Antibody mutations at the surface of a PTS EIIB domain

The starting design is an antibody Fv that sits against a patch of helix and loop on its target, a PTS EIIB type-1 domain-containing protein from Actinomycetes. All structures here are predicted, and every change in binding is a model's estimate rather than a measurement.

Target: MAIEQTLIDALGGHLNIVEVEPCTMRIRVQVKTQRAVDEAALRVDGVLAVVRSGDVVQIVCGANSDDIATAMIASIQSVAHDTPVEALSQRAHA

Starting design: VH: QVQLVQSGAEVKKPGASVKVSCKAFGYTDPADIIHWVRQAPGQGLEWVGWIFPGKGKTKYAQKFQGRVTMTRDTSISTAYMELSRLRSDDTAVYYCAREYPNDGYDYMLVWGQGTMVTVSS VL: DIQMTQSPSSVSASVGDRVTIACRASQDISSSLNWYQQRPGKAPQLLIYAASNLHSGVPSRFSGSGSGTDFTLTINSLQPEDFATYYCQQSYTDFTTFGGGTKLEIK

In silico complex, binder last:
Amino acid sequence: MAIEQTLIDALGGHLNIVEVEPCTMRIRVQVKTQRAVDEAALRVDGVLAVVRSGDVVQIVCGANSDDIATAMIASIQSVAHDTPVEALSQRAHA
Amino acid sequence: QVQLVQSGAEVKKPGASVKVSCKAFGYTDPADIIHWVRQAPGQGLEWVGWIFPGKGKTKYAQKFQGRVTMTRDTSISTAYMELSRLRSDDTAVYYCAREYPNDGYDYMLVWGQGTMVTVSS
Amino acid sequence: DIQMTQSPSSVSASVGDRVTIACRASQDISSSLNWYQQRPGKAPQLLIYAASNLHSGVPSRFSGSGSGTDFTLTINSLQPEDFATYYCQQSYTDFTTFGGGTKLEIK
């Protein structure tokens, strides 16, 4: 499994991911709930550290962080395009 | 506005299994954590576990590891708790509760009405 | 597992009294503590989250304080509808736990 998909799954899948932001040496991920995050599953080859606070998970991947974050964003956007507009509208309201 | 409705009371013999359902009405989100909490007659609240319906990830209290299984069917906004190898001390009201995340300070806001499970020979 | 110890297990008080209920965690849980009220025959209801934040619609006579290991729920000017059992609950870990409860009886 590609590292970006491994990280997405470990974060609880696309339904738990609010935003992915490349931050040079780390990936900043805003999640809906920390409970869905599997920190042990985040600790794969290429991940140097994981820092969790509030609704944020920071994944330190060093020089590869921006490329991995970009691939995560692309993967999440691919799933969002496959979701019916009505379903997306329901999830966007709370 | 969100409402949780649980299945009806159950009477079981020792050694049997029980499966309790918890259906969400109103705004439903498969990313919302659902807890199960039980209360024996005259006793306090005891956490059983939770499920993340989005991926089916679960966590169970140590006491219930190996005897409890939590599942869901997101197409009907329903969570399930199955408890096997029932004993008389499993007699309790079983509640489901929806967690609201709050920047790391999460809480159980919406509760089901409870399901009485009686285990007797 | 984090153990949550409530005291007292029960208390009798009169309308208008001030009541305090203590909850102690076996380890530092920061402010990740919630308080619930349970009336007889009903599901629990949230009163206070994150140690000190009143949930919407909860009367201002309820207050919570503490952080770390020692927490307090205070009811000022006790009312007849406050007859209930009160539970603390830590949400610090994935293995959340409840205190043993405090039954409040009104004389």

Numbering runs sequentially along each chain. Target R35 lies at the centre of the interface, resting against heavy-chain I33 and W50 and forming salt bridges with heavy-chain E99, heavy-chain D106 and light-chain D94. CDR-H1 covers target L15 and K32, while heavy-chain F52 in CDR-H2 lies across target G12, N16, T33 and A36.

1. The first round makes light-chain T96D in CDR-L3, where the threonine has no stable contact with the target. Predicted binding is improved, and the mutation is kept. The pose shifts and the aspartate forms a salt bridge with target R35, which suggests that this arginine can use another negatively charged partner.

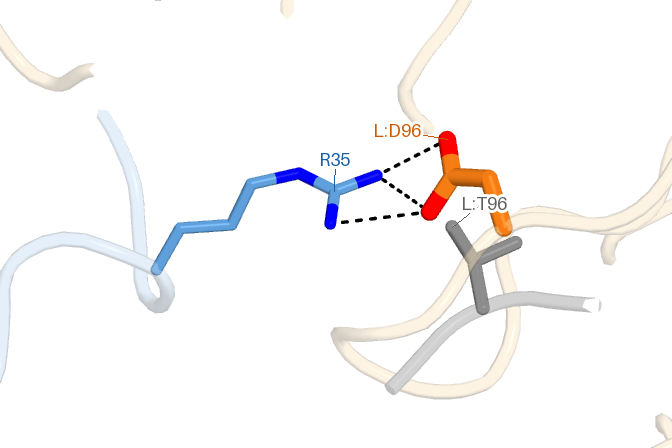
Light-chain T96D beside target R35, with the old side chain gray, the new one orange and target residues blue. Throughout, dashed lines are the polar contacts of just the one model drawn; the description keeps to bonds found in a majority of the models.

2. Light-chain D94T replaces a nearby aspartate that already pairs with target R35. Predicted binding is greatly reduced relative to the best design so far, so D94 stays. The variant has no reliable pose to inspect, but loss of the charge pair is a plausible cause.

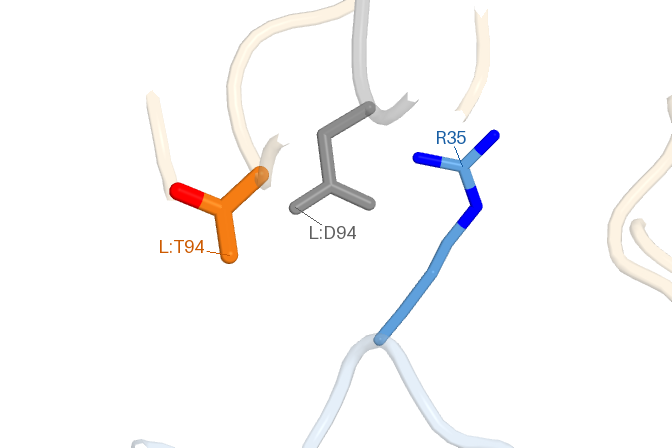
Light-chain D94T with target R35.

3. Heavy-chain D32L changes a CDR-H1 aspartate that paired with target K32 at the start but has no lasting contact in the best design so far. This improves predicted binding and is carried forward. Leucine makes no lasting contact either, and heavy-chain K57 loses a hydrogen bond to the backbone of target V37, so the contacts do not explain the gain.

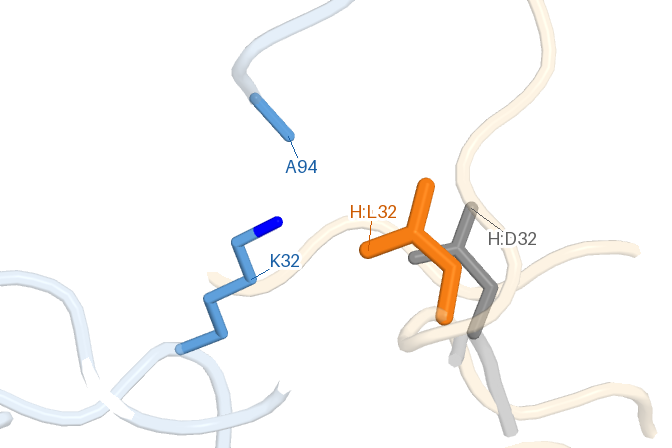
Heavy-chain D32L with target K32 and A94.

4. In CDR-H3, heavy-chain D106Y exchanges another salt-bridge partner of target R35 for an aromatic residue. Predicted binding is improved, and the tyrosine is kept. It lies against target T33 and R35 and hydrogen bonds to the backbone of target Q34, while the backbone of light-chain S91 gains a hydrogen bond to R35. The broader surface and added hydrogen bonding probably outweigh the lost charge pair.

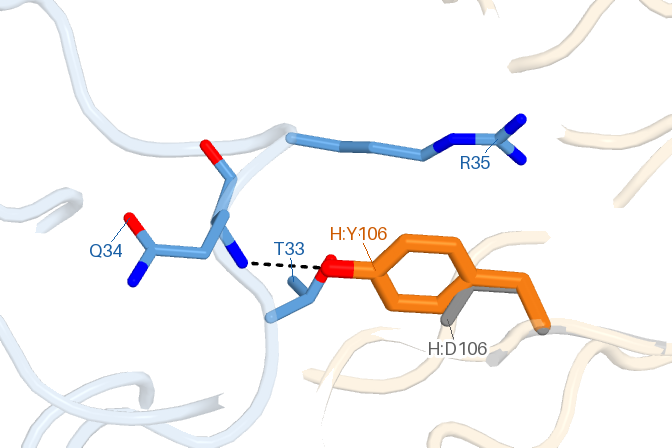
Heavy-chain D106Y with target T33, Q34 and R35, the old binder overlaid on the new pose.

5. This round combines heavy-chain K55F + Y106D. The CDR-H2 lysine pairs with target D9 and touches G12, and the tyrosine spans target T33 to R35. Predicted binding is sharply reduced, and neither mutation is kept. In a shifted pose, F55 lies against target D9, G12 and G13, D106 regains its salt bridge, and light-chain S91 loses its hydrogen bond. Undoing round 4 likely contributes, though the share of K55F is unknown.

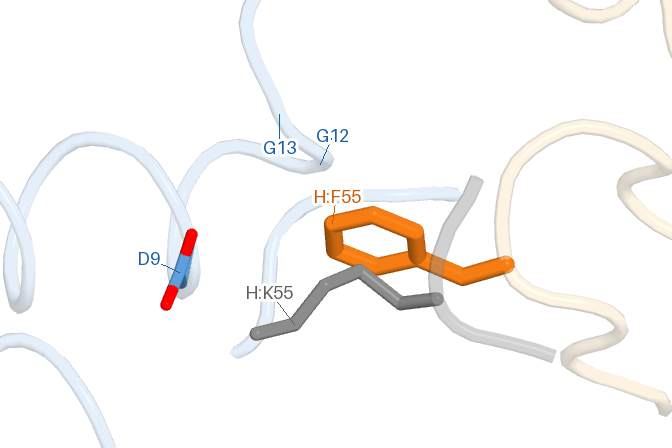
Heavy-chain K55F with target D9, G12 and G13.

6. Heavy-chain N102S + light-chain D94G alters a CDR-H3 asparagine with no regular target contact and an aspartate paired with target R35. The pair greatly reduces predicted binding and is dropped. S102 stays clear of the target, G94 only grazes R35, the pose moves, and the backbone of light-chain T93 loses its hydrogen bond to R35. Together with round 2, this points to a need for the aspartate, although N102S may also matter.

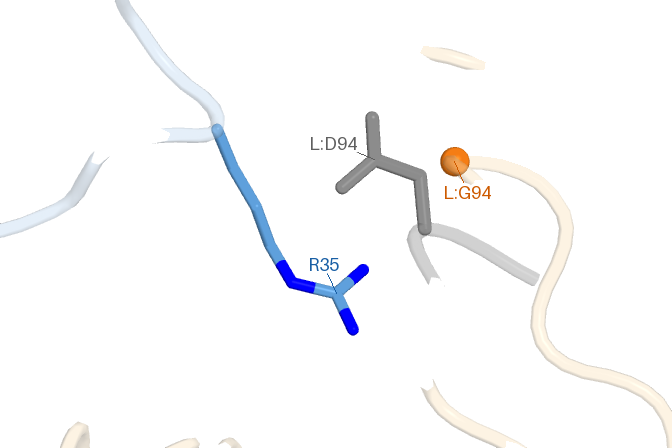
Light-chain D94G with target R35.

7. Heavy-chain L32I swaps a leucine with no persistent target contact for its isomer. Predicted binding is reduced, so leucine remains. Isoleucine also finds no partner, but the pose shifts: heavy-chain P30, K55 and E99 lose their close packing against target L15, G12 and R35, respectively, while heavy-chain K57 meets target A36. Branching nearer the backbone may alter how CDR-H1 sits.

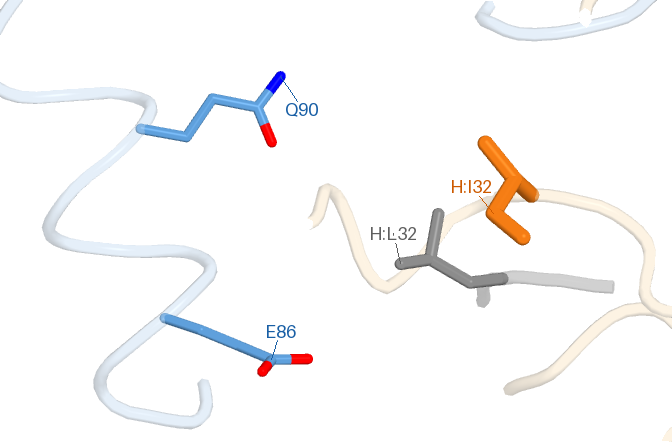
Heavy-chain L32I with target E86 and Q90.

8. Heavy-chain Y100D puts an acid in CDR-H3, replacing a tyrosine that does not consistently touch the target. Predicted binding is essentially unchanged, and the mutation is set aside. The aspartate finds no partner, suggesting that negative charge does little unless it is well placed.

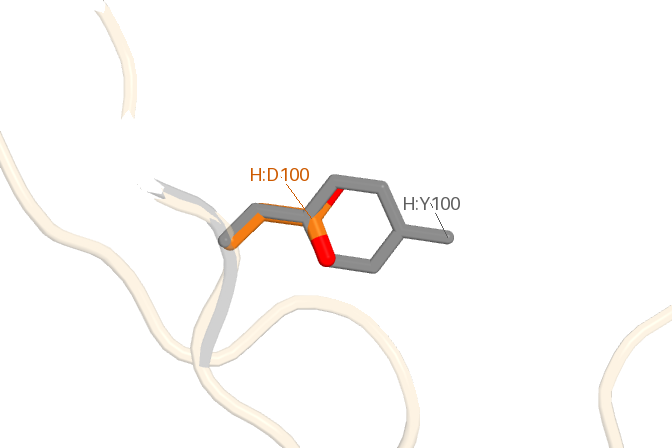
Heavy-chain Y100D, the old binder overlaid on the new pose, with no target residue close enough to draw.

9. Heavy-chain G54Y + K55T changes neighbours in CDR-H2: a glycine with no stable contact, and the lysine that reaches target D9 and G12. Predicted binding is improved, and both go forward. The pose shifts, Y54 settles against target G13 and L15, and T55 still touches G12. The D9 salt bridge is gone, as is the contact of heavy-chain A31 with target K32. Glycines leave backbone exposed for a flat ring to cover, which may explain the gain, but neither mutation is tested alone.

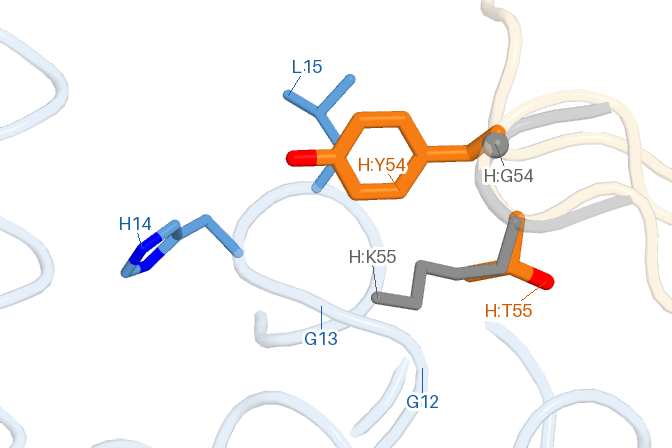
Heavy-chain G54Y + K55T with target G12, G13, H14 and L15, the old binder overlaid on the new pose.

10. Heavy-chain T58I + light-chain S30D changes residues in CDR-H2 and CDR-L1 that lack regular target contacts. The pair leaves predicted binding about unchanged and is not kept. Neither new side chain engages the target.

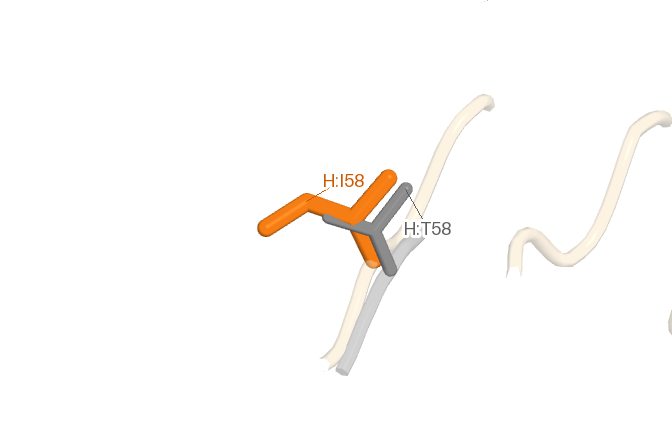
Heavy-chain T58I, with no target residue close enough to draw.

11. Heavy-chain K57Y replaces a CDR-H2 lysine that hydrogen bonds to the backbone of target R35 and V37 in the best design so far. Predicted binding is reduced, and lysine stays. Tyrosine only brushes R35, probably because its rigid ring cannot place a donor where the flexible lysine reaches the backbone carbonyls.

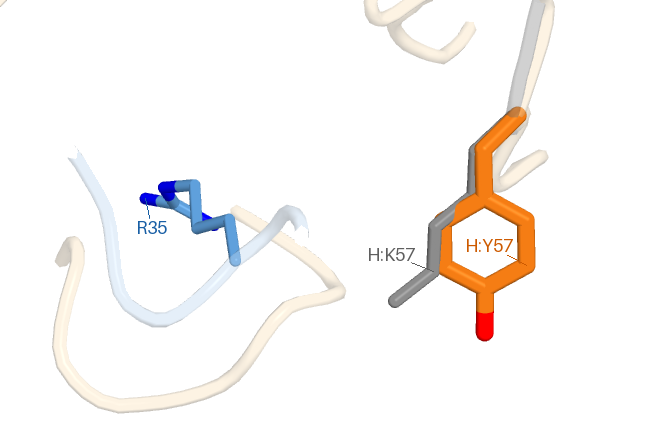
Heavy-chain K57Y with target R35, the old binder overlaid on the new pose.

12. Heavy-chain Y27N removes a CDR-H1 ring that has no lasting target contact. With predicted binding roughly unchanged, tyrosine is retained. Asparagine also stays out of the interface, though the pose shifts and heavy-chain A31 meets target K32 again.

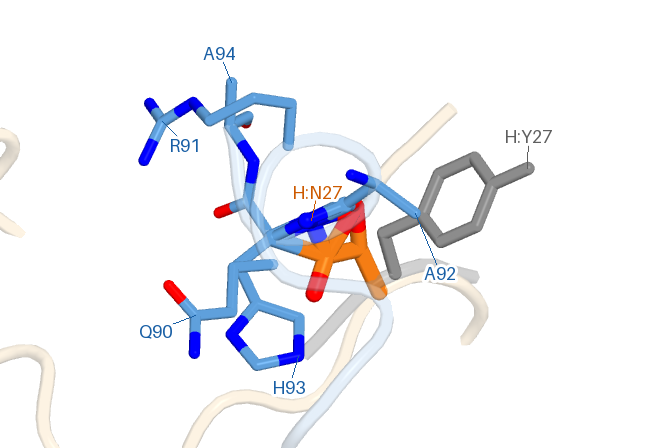
Heavy-chain Y27N with target Q90 to A94, the old binder overlaid on the new pose.

13. Heavy-chain L109A shortens a CDR-H3 residue with no stable target contact. Predicted binding is about unchanged, and leucine stays. Alanine makes no contact of its own; heavy-chain A31 regains target K32, apparently to little effect.

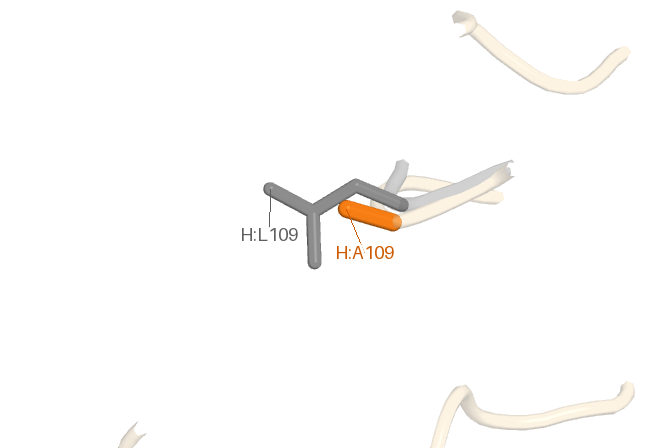
Heavy-chain L109A, with no target residue close enough to draw.

14. Heavy-chain E99T replaces the CDR-H3 glutamate that both lies against target R35 and pairs with its charge. The mutation reduces predicted binding and is dropped. Threonine loses both interactions, presumably because it is short and neutral.

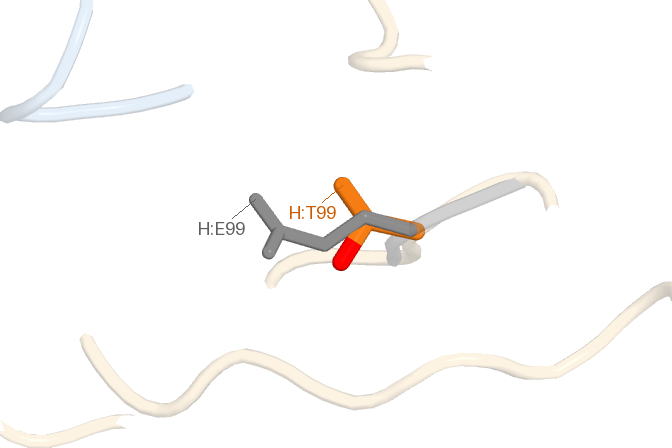
Heavy-chain E99T, the old binder overlaid on the new pose, with no target residue close enough to draw.

15. Heavy-chain K57D reverses the charge of the lysine bonded to the backbone of target R35 and V37. Predicted binding is greatly reduced, so K57 remains. Aspartate holds no contact. It cannot donate those hydrogen bonds, and a negative charge near carbonyl oxygens may explain why it fares worse than tyrosine.

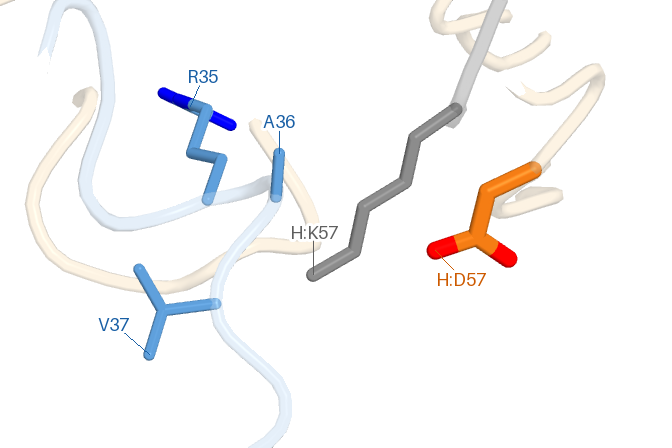
Heavy-chain K57D with target R35, A36 and V37.

16. Heavy-chain Y54H + E99D changes the ring over target G13 and L15 and the glutamate on target R35. Predicted binding is nearly unchanged, and the pair is not adopted. H54 keeps the ring's contacts and adds hydrogen bonds to the backbone of target H14 and L15. D99 keeps the salt bridge but loses the packing, and heavy-chain A31 regains target K32. Both mutations may be tolerated, or their effects may cancel.

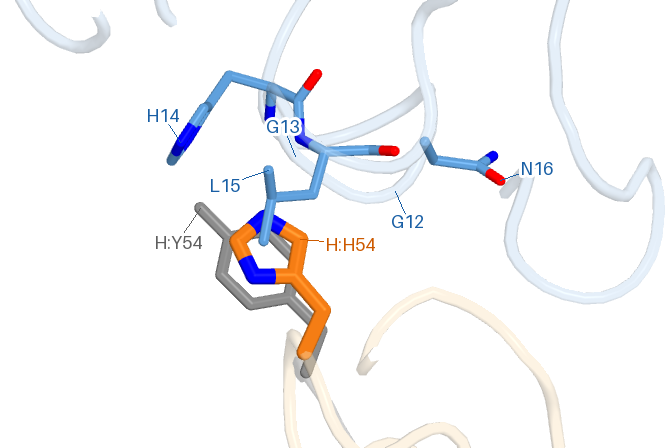
Heavy-chain Y54H with target G12 to N16.

17. Light-chain S91V alters a CDR-L3 residue whose backbone hydrogen bonds to target R35. This leaves predicted binding about unchanged, and serine is retained. Valine makes the same bond, likely because it does not depend on the side chain, and heavy-chain P101 gains contact with target T33.

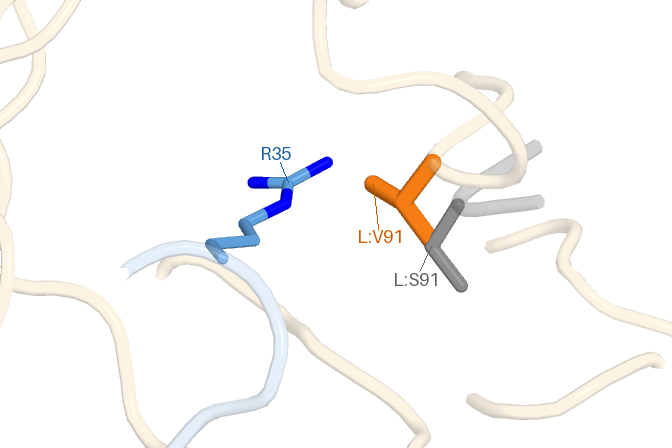
Light-chain S91V with target R35.

The best design overall comes from round 9 and carries heavy-chain D32L + G54Y + K55T + D106Y with light-chain T96D. Its predicted binding is greatly improved over the start, and its interface is modelled with confidence.

Final design: VH: QVQLVQSGAEVKKPGASVKVSCKAFGYTDPALIIHWVRQAPGQGLEWVGWIFPYTGKTKYAQKFQGRVTMTRDTSISTAYMELSRLRSDDTAVYYCAREYPNDGYYYMLVWGQGTMVTVSS VL: DIQMTQSPSSVSASVGDRVTIACRASQDISSSLNWYQQRPGKAPQLLIYAASNLHSGVPSRFSGSGSGTDFTLTINSLQPEDFATYYCQQSYTDFDTFGGGTKLEIK

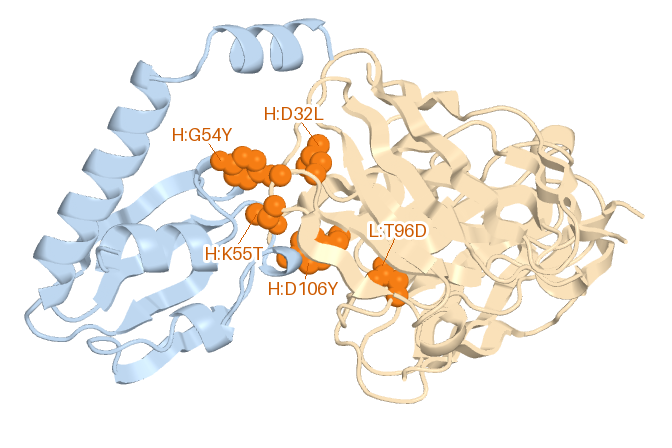
The final complex, with the target pale blue, the binder pale orange and side chains that differ from the start as orange spheres.

The predictions favor a binder that surrounds target R35 with both charge and surface: acids at heavy-chain 99 and light-chain 96, alongside heavy-chain I33, W50 and Y106. At heavy-chain 106, tyrosine is preferred to another acid. Light-chain D94 also appears worth keeping, although its salt bridge is not among the final contacts. Heavy-chain 57 favors lysine, a long, flexible donor to the target backbone.

Over target G12 to N16, the best design uses aromatic rings at heavy-chain 52 and 54, with threonine at 55. In CDR-H1, heavy-chain D29 pairs with target K32, heavy-chain P30 and A31 cover target L15, and leucine is favored at heavy-chain 32 despite having no direct partner. The predictions argue against neutralizing heavy-chain E99 or light-chain D94, placing a ring or an acid at heavy-chain 57, or using isoleucine at heavy-chain 32. Acids that reach no target partner bring no predicted benefit.